# Substitutions in a minibinder against a BLUF domain protein

The target is a Rhodospirillales protein containing a blue-light-sensing, FAD-binding BLUF domain.

Target sequence: MLRCIGYVSDMVNIDNAKNDIANIIASAAAFNDKNNITGIMAYYDGCVLQIIEGESHVIGELYERIGKDSRHRDLVRIYDAEIERRSFDGWKMALVNIDDMPKEVRSSCINFMKNNLSNSPSRDDQYDEIKALIHGFSMNLVIDKFFSNQI

Starting binder: MTEAQRKILEERNRKLDEVVAEVMGKAEARFQKLFEENKGDSEAVARIKQARENLKGLMYLLQWIFYLKILWDVLQLN

This is the structural model for those sequences.
Amino acid sequence: MLRCIGYVSDMVNIDNAKNDIANIIASAAAFNDKNNITGIMAYYDGCVLQIIEGESHVIGELYERIGKDSRHRDLVRIYDAEIERRSFDGWKMALVNIDDMPKEVRSSCINFMKNNLSNSPSRDDQYDEIKALIHGFSMNLVIDKFFSNQI
Amino acid sequence: MTEAQRKILEERNRKLDEVVAEVMGKAEARFQKLFEENKGDSEAVARIKQARENLKGLMYLLQWIFYLKILWDVLQLN
């Protein structure tokens, strides 16, 4: 059974974050190759988005280990689902460069990276509904087997 | 890139754009309902506005990632 987890987090040491990310990418690529994991990482100004896919138990164990990594904090899982096909087959751990995005949409992406839901003022019932909305739309991009099979 | 590859790229990008537009349209409709339900509660409205911007940013980032993956896949077709 294939599983996909997507999450956002903040790097603890912003001054060294580019070096930490490079080291994480190198280690992840080796581990992911040995364990048949594919995925991507996007990074901006101390903020990380990562999406990983592979065998369910392997992904679950990797995610637990990621949660214990002291190099980042404030981990928020934005997607977690069983999948029938990989979206990132052939990518052991690709680093996506946000600076290459069209200028018109880059600011919206940066805003997402820097202002994830964990940092929003809380009114618990509405906060939970908004998190469910974000989660549901992320799931629509992946759980819709048509999307991953048609692209 | 060959002409055949270019046609495949255009079609897959078009399908991606359609999926993103559909998801964003559904999200916008739900945000409009949340705004109406919370009209007059300025703290709630601010949180909903922030979530809307966060979702838009996430969707654009995912769309960019999939443009890159589609291009990579198409270039492997020979």

All structures and binding outcomes here are computed predictions, not measurements.

## 1. Position 59

Changing binder methionine 59 to alanine gives a candidate predicted to bind more tightly than the starting design. Met59, in the second helix, has no stable partner, whereas Ala59 rests against target Leu133. The binder shifts, bringing its first helix against target Leu133 and Phe137, so the smaller side chain may allow a closer approach. This candidate becomes the template for further substitution.

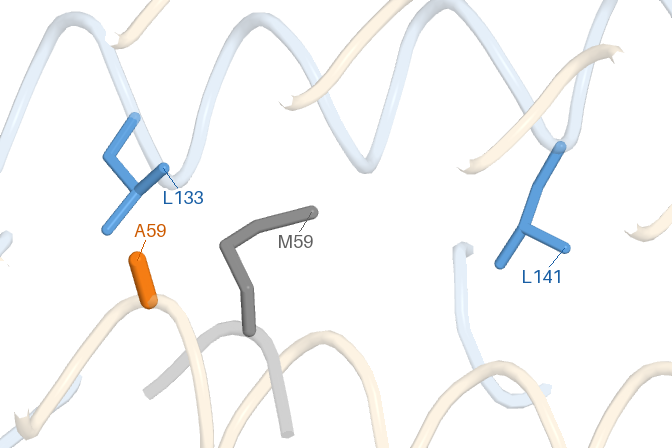
Methionine 59 (gray) to alanine (orange), with target Leu133 and Leu141 (blue). Throughout, dashed lines are the polar contacts of just the one model drawn; only those that persist from model to model count as bonds in the text.

## 2. Positions 51 and 55

With alanine 51 to methionine and leucine 55 to lysine, predicted binding is far weaker. In the template, Ala51 touches target Gln126, and Leu55 meets target Glu129, Ile130 and Leu133. The candidate cannot be placed reliably; crowding or a buried lysine charge could be responsible.

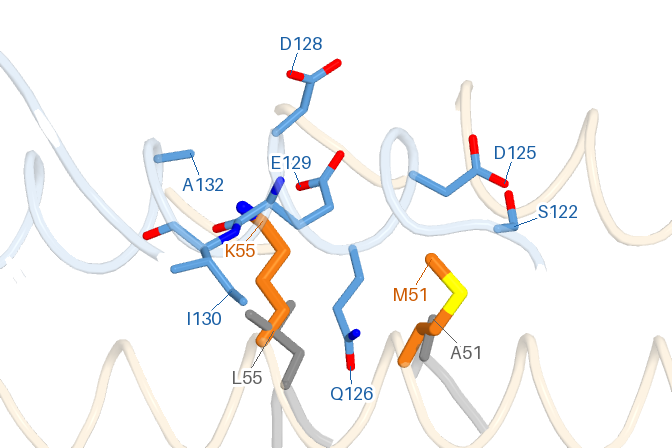
Alanine 51 to methionine and leucine 55 to lysine, overlaid on the template's pose near target Gln126, Glu129 and Ile130.

## 3. Positions 55 and 63

Leucine 55 to valine and glutamine 63 to histidine together tighten predicted binding. Val55 keeps target Glu129 but leaves Ile130 and Leu133, and His63 only grazes target Phe137, which glutamine contacted. These losses do not explain the gain, although the binder's first helix also adjusts its contacts. Both substitutions enter the template.

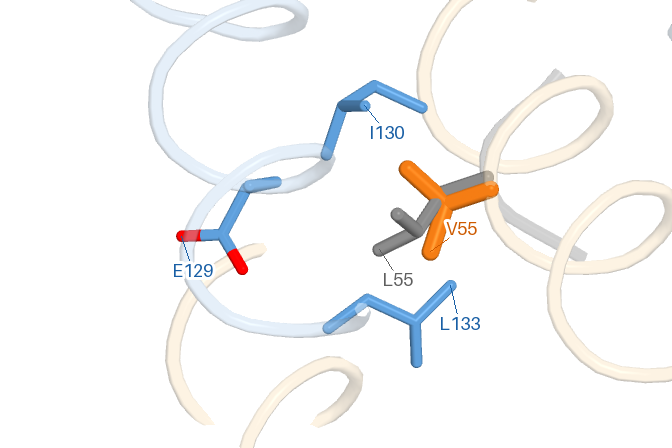
Leucine 55 to valine, with target Glu129, Ile130 and Leu133.

## 4. Positions 15 and 20

A candidate carrying lysine 15 to arginine and valine 20 to lysine is predicted to bind more tightly. On the first helix, Arg15 hydrogen-bonds to target Asn140, whereas Lys15 had no lasting contact. Lys20 touches target Phe137 as valine did, now joined by binder Leu16 and His63. The new bond plausibly helps, but the substitutions are not tested separately. Both are carried forward.

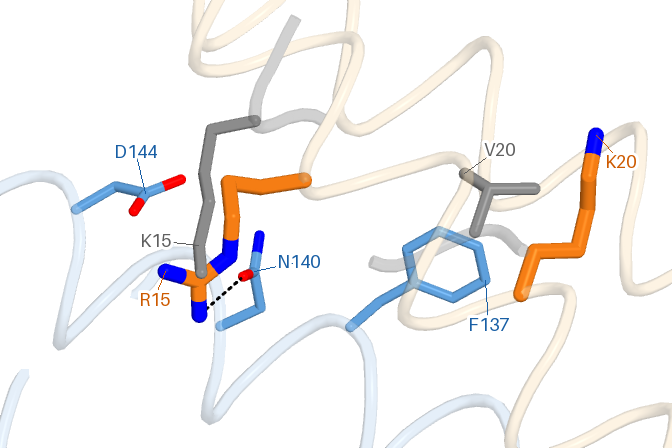
Lysine 15 to arginine and valine 20 to lysine, with target Phe137, Asn140 and Asp144.

## 5. Positions 55 and 64

Valine 55 to tyrosine with tryptophan 64 to tyrosine weakens predicted binding. Tyr55 trades target Gln126 for Leu133, while Tyr64 keeps target Asp100, Met101 and Pro102 and adds Val96. Binder Arg47 loses its salt bridge to target Asp125, which may outweigh the new packing. The template stands.

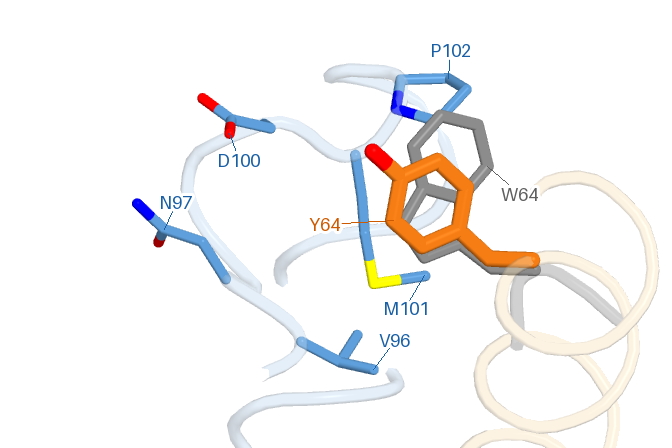
Tryptophan 64 to tyrosine, with target Val96, Asp100, Met101 and Pro102.

## 6. Positions 62 and 66

After leucine 62 to phenylalanine and phenylalanine 66 to aspartate, the binder is predicted to bind far more weakly. Template Leu62 lies against target Leu133, Ile134 and Phe137, and Phe66 against a target patch including Phe88, Phe137 and Leu141. No dependable complex emerges, perhaps because this nonpolar surface tolerates extra bulk or charge poorly.

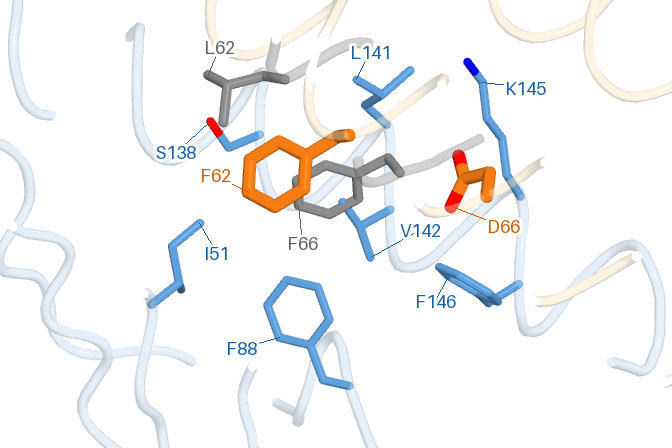
Leucine 62 to phenylalanine and phenylalanine 66 to aspartate, with target Ile51, Phe88 and Leu141.

## 7. Position 19

Valine 19 to threonine yields weaker predicted binding. Valine packs against target Gly136 and Asn140; threonine touches Gly136 and Phe137 and hydrogen-bonds to Asn140. Elsewhere, binder Asn54 loses its bond to target Asn111. The added hydrogen bond may not repay the cost of stripping water from a hydroxyl.

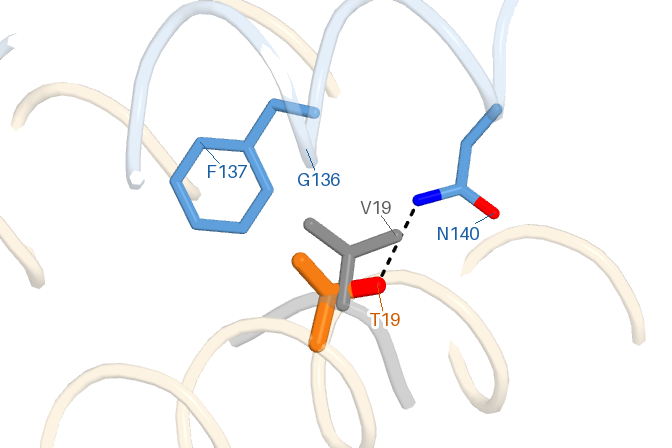
Valine 19 to threonine, with target Gly136, Phe137 and Asn140.

## 8. Positions 47 and 64

The candidate combining arginine 47 to glutamate and tryptophan 64 to phenylalanine is predicted to bind more weakly. Glu47 retains target Pro121 but loses Ser122 and the Asp125 salt bridge. Phe64 keeps tryptophan's partners and adds target Val96. Charge reversal near an aspartate is a likely cost, though the smaller ring may contribute.

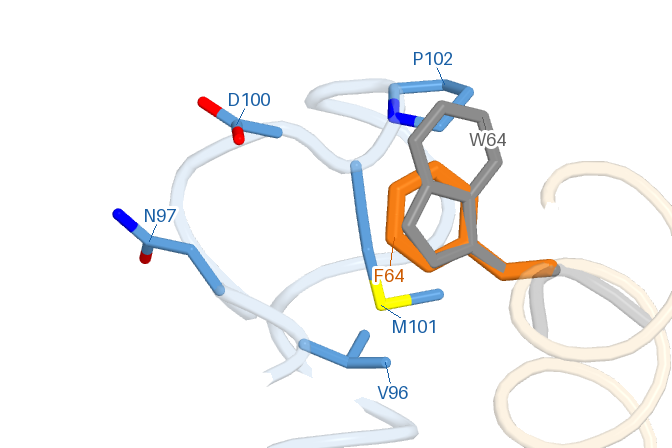
Tryptophan 64 to phenylalanine, with target Val96, Asp100, Met101 and Pro102.

## 9. Positions 23 and 68

Valine 23 to isoleucine, paired with leucine 68 to glutamine, lowers predicted affinity. Binder residue 23 still meets target Ala132 and Leu133, while residue 68 still brushes target Trp91 but no longer Val96. These small differences explain little, though binder Asn54 again loses its bond to target Asn111.

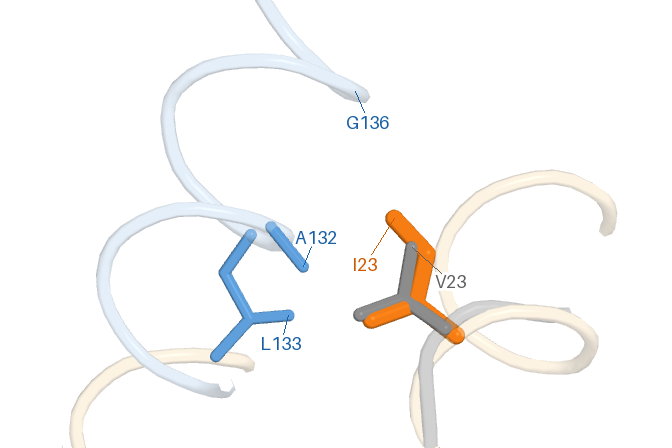
Valine 23 to isoleucine, with target Ala132, Leu133 and Gly136.

## 10. Position 66

Phenylalanine 66 to leucine alone makes predicted binding far weaker. Leucine still reaches target Phe88, Phe137 and Leu141, but not Ser87 or Ser138. Hydrophobicity seems insufficient here: the broad ring probably fills space that leucine leaves open.

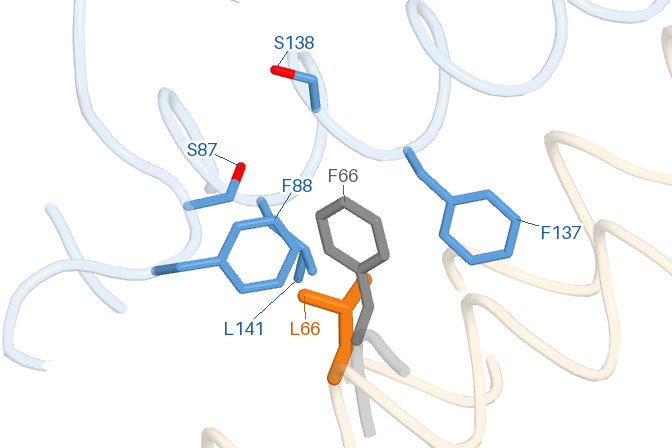
Phenylalanine 66 to leucine, with target Ser87, Phe88, Phe137, Ser138 and Leu141.

## 11. Positions 47 and 61

With arginine 47 to tyrosine and leucine 61 to asparagine, the candidate is predicted to bind far more weakly. Its placement is uncertain. Template Leu61 sits among target Leu49, Ile98, Cys109 and Met113, a nonpolar pocket presumably ill suited to an amide. Tyrosine also cannot replace the salt bridge to target Asp125.

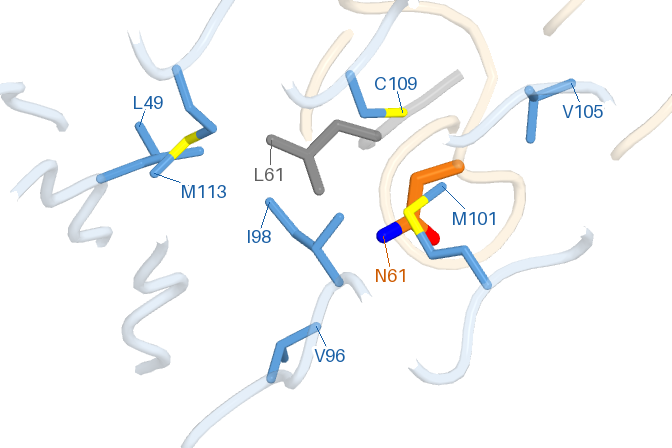
Leucine 61 to asparagine, overlaid on the template's pose near target Leu49, Ile98, Cys109 and Met113.

## 12. Positions 15 and 20

Arginine 15 to glutamine and lysine 20 to isoleucine sharply weaken predicted binding. Gln15 lacks the hydrogen bond to target Asn140, while Ile20 keeps target Phe137. Binder Asn54, Val55 and Leu61 also lose contacts, suggesting a disturbance beyond the missing bond.

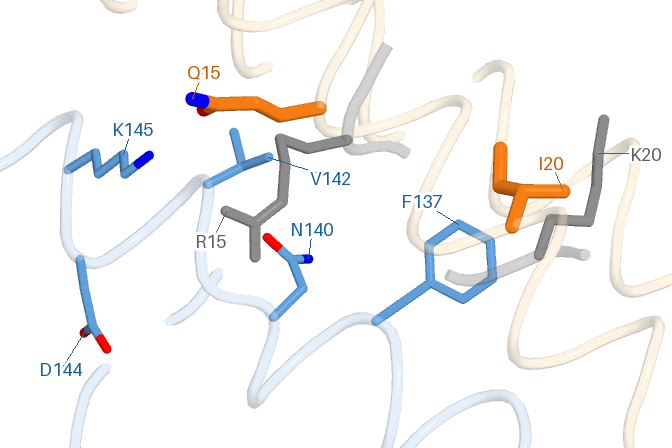
Arginine 15 to glutamine and lysine 20 to isoleucine, with target Phe137 and Asn140.

## 13. Positions 61 and 69

Changing leucine 61 to glycine and lysine 69 to arginine gives much weaker predicted binding. Gly61 merely skims target Met101 and Cys109, and the binder shifts. Arg69 keeps lysine's hydrogen bond to the backbone of target Asp89 and adds one to that of Phe88, so the vacated leucine pocket seems the likelier cause.

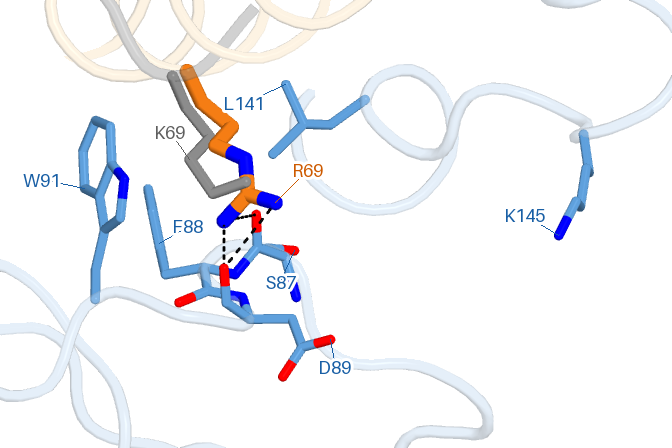
Lysine 69 to arginine, with target Phe88, Asp89 and Trp91.

## 14. Positions 54 and 64

A binder bearing asparagine 54 to threonine and tryptophan 64 to leucine is predicted to bind far more weakly. Thr54 touches target Phe112 but lacks asparagine's hydrogen bonds to target Asn111 and Asn115. Leu64 keeps target Met101 and exchanges Asp100 and Pro102 for Val105. The binder moves, possibly because both anchors are weakened.

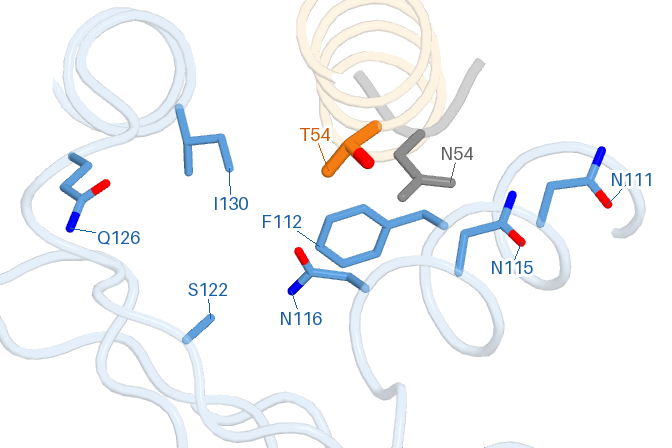
Asparagine 54 to threonine, with target Asn111, Phe112 and Asn115.

## 15. Positions 12 and 51

Arginine 12 to leucine with alanine 51 to glutamine reduces predicted affinity. Leu12 touches target Phe146 in place of arginine's salt bridge to target Asp144. Gln51 keeps target Gln126 but loses Asp125, and nearby binder Arg47 loses packing. Either the missing charge or the added bulk could be at fault.

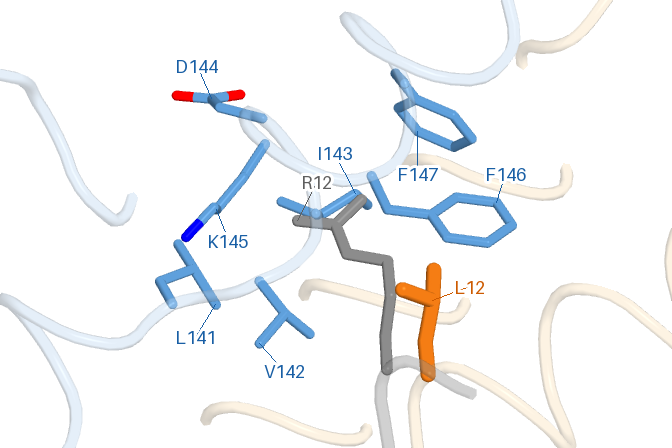
Arginine 12 to leucine, with target Asp144 and Phe146.

## 16. Position 54

On changing asparagine 54 to glutamine, predicted binding weakens. Glutamine contacts target Phe112, Asn115 and Gln126 without the hydrogen bonds to Asn111 and Asn115. Its extra methylene probably carries the amide out of alignment.

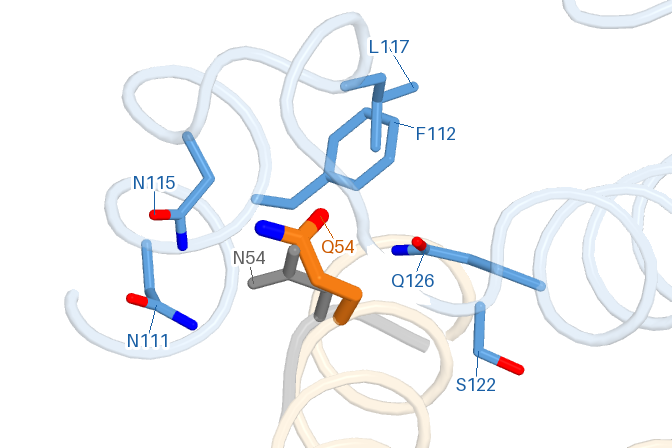
Asparagine 54 to glutamine, with target Asn111, Phe112, Asn115 and Gln126.

## 17. Positions 55 and 68

Valine 55 to phenylalanine and leucine 68 to glutamine produce a candidate predicted to bind more weakly. Phe55 adds target Ile130 and Leu133 to valine's contacts, while Gln68 only brushes target Trp91. Binder Val19, Phe31 and Arg47 lose contacts, so the ring may disturb the fit, although Gln68 also appears in the weaker-predicted candidate 9.

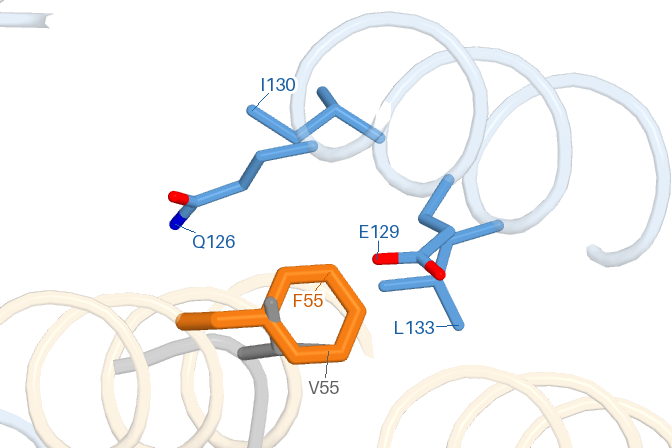
Valine 55 to phenylalanine, with target Gln126, Glu129, Ile130 and Leu133.

## 18. Positions 62 and 66

Leucine 62 to isoleucine plus phenylalanine 66 to isoleucine greatly weakens predicted binding. Ile62 loses target Leu133, and Ile66 loses target Ser87, Phe88 and Ser138. As candidate 10 suggests, removing the ring could suffice, leaving the effect of Ile62 unresolved.

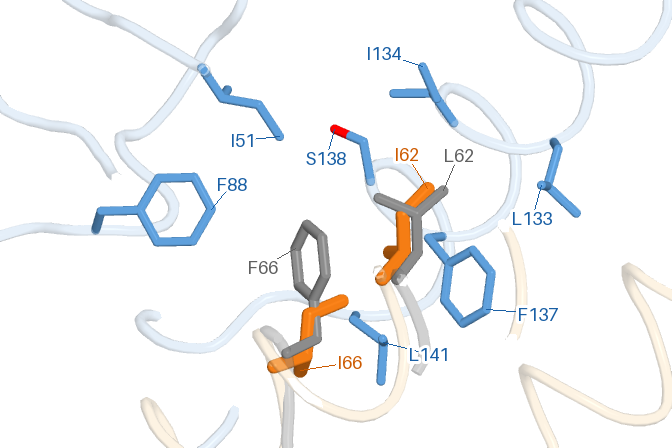
Leucine 62 and phenylalanine 66 each changed to isoleucine, with target Phe88, Leu133, Phe137 and Ser138.

## 19. Positions 47 and 62

With arginine 47 to histidine and leucine 62 to glutamine, binding is predicted to be far weaker. No reliable arrangement is found. Histidine is unlikely to preserve the salt bridge to target Asp125, and glutamine probably suits target Leu133, Ile134 and Phe137 less well than leucine does.

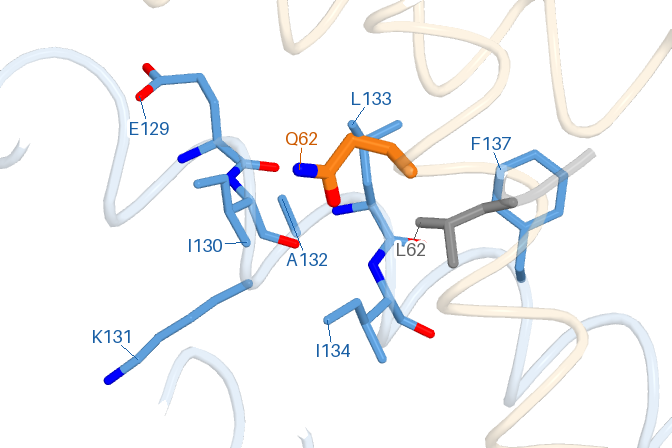
Leucine 62 to glutamine, overlaid on the template's pose near target Leu133, Ile134 and Phe137.

## What the predictions favor

Candidate 4 is the best design, predicted to bind far more tightly than the start. It carries Arg15, Lys20, Val55, Ala59 and His63.

Final binder: MTEAQRKILEERNRRLDEVKAEVMGKAEARFQKLFEENKGDSEAVARIKQARENVKGLAYLLHWIFYLKILWDVLQLN

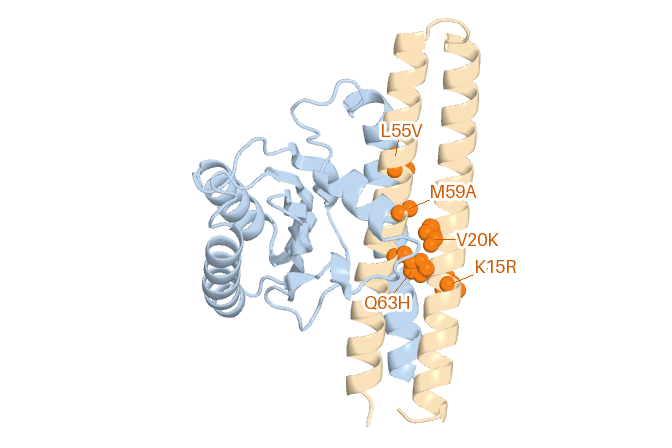
The final complex, with the target pale blue, the binder pale orange and the substituted side chains as orange spheres.

The predictions favor a hydrophobic core on the binder's second helix: Leu61 in the pocket around target Leu49 and Ile98, Leu62 against target Leu133 and Ile134, and Phe66 between target Phe88 and Phe137. Single substitutions support the ring at binder position 66 and a small residue at 59. Support for Leu61, Leu62, compact Val55 and broad Trp64 comes only from paired changes.

Around this core, the models prefer precisely placed polar groups. Binder Asn54 bonds to target Asn111 and Asn115, and binder arginines 12, 15 and 47, though never varied alone, reach target Asp144, Asn140 and Asp125, respectively.

The changes to avoid in the binder, by these predictions, are polar or undersized residues in the core, aromatic bulk at 55, threonine at 19, a longer amide at 54 and loss of those arginines. An added contact is not favored when it comes at the expense of this existing fit.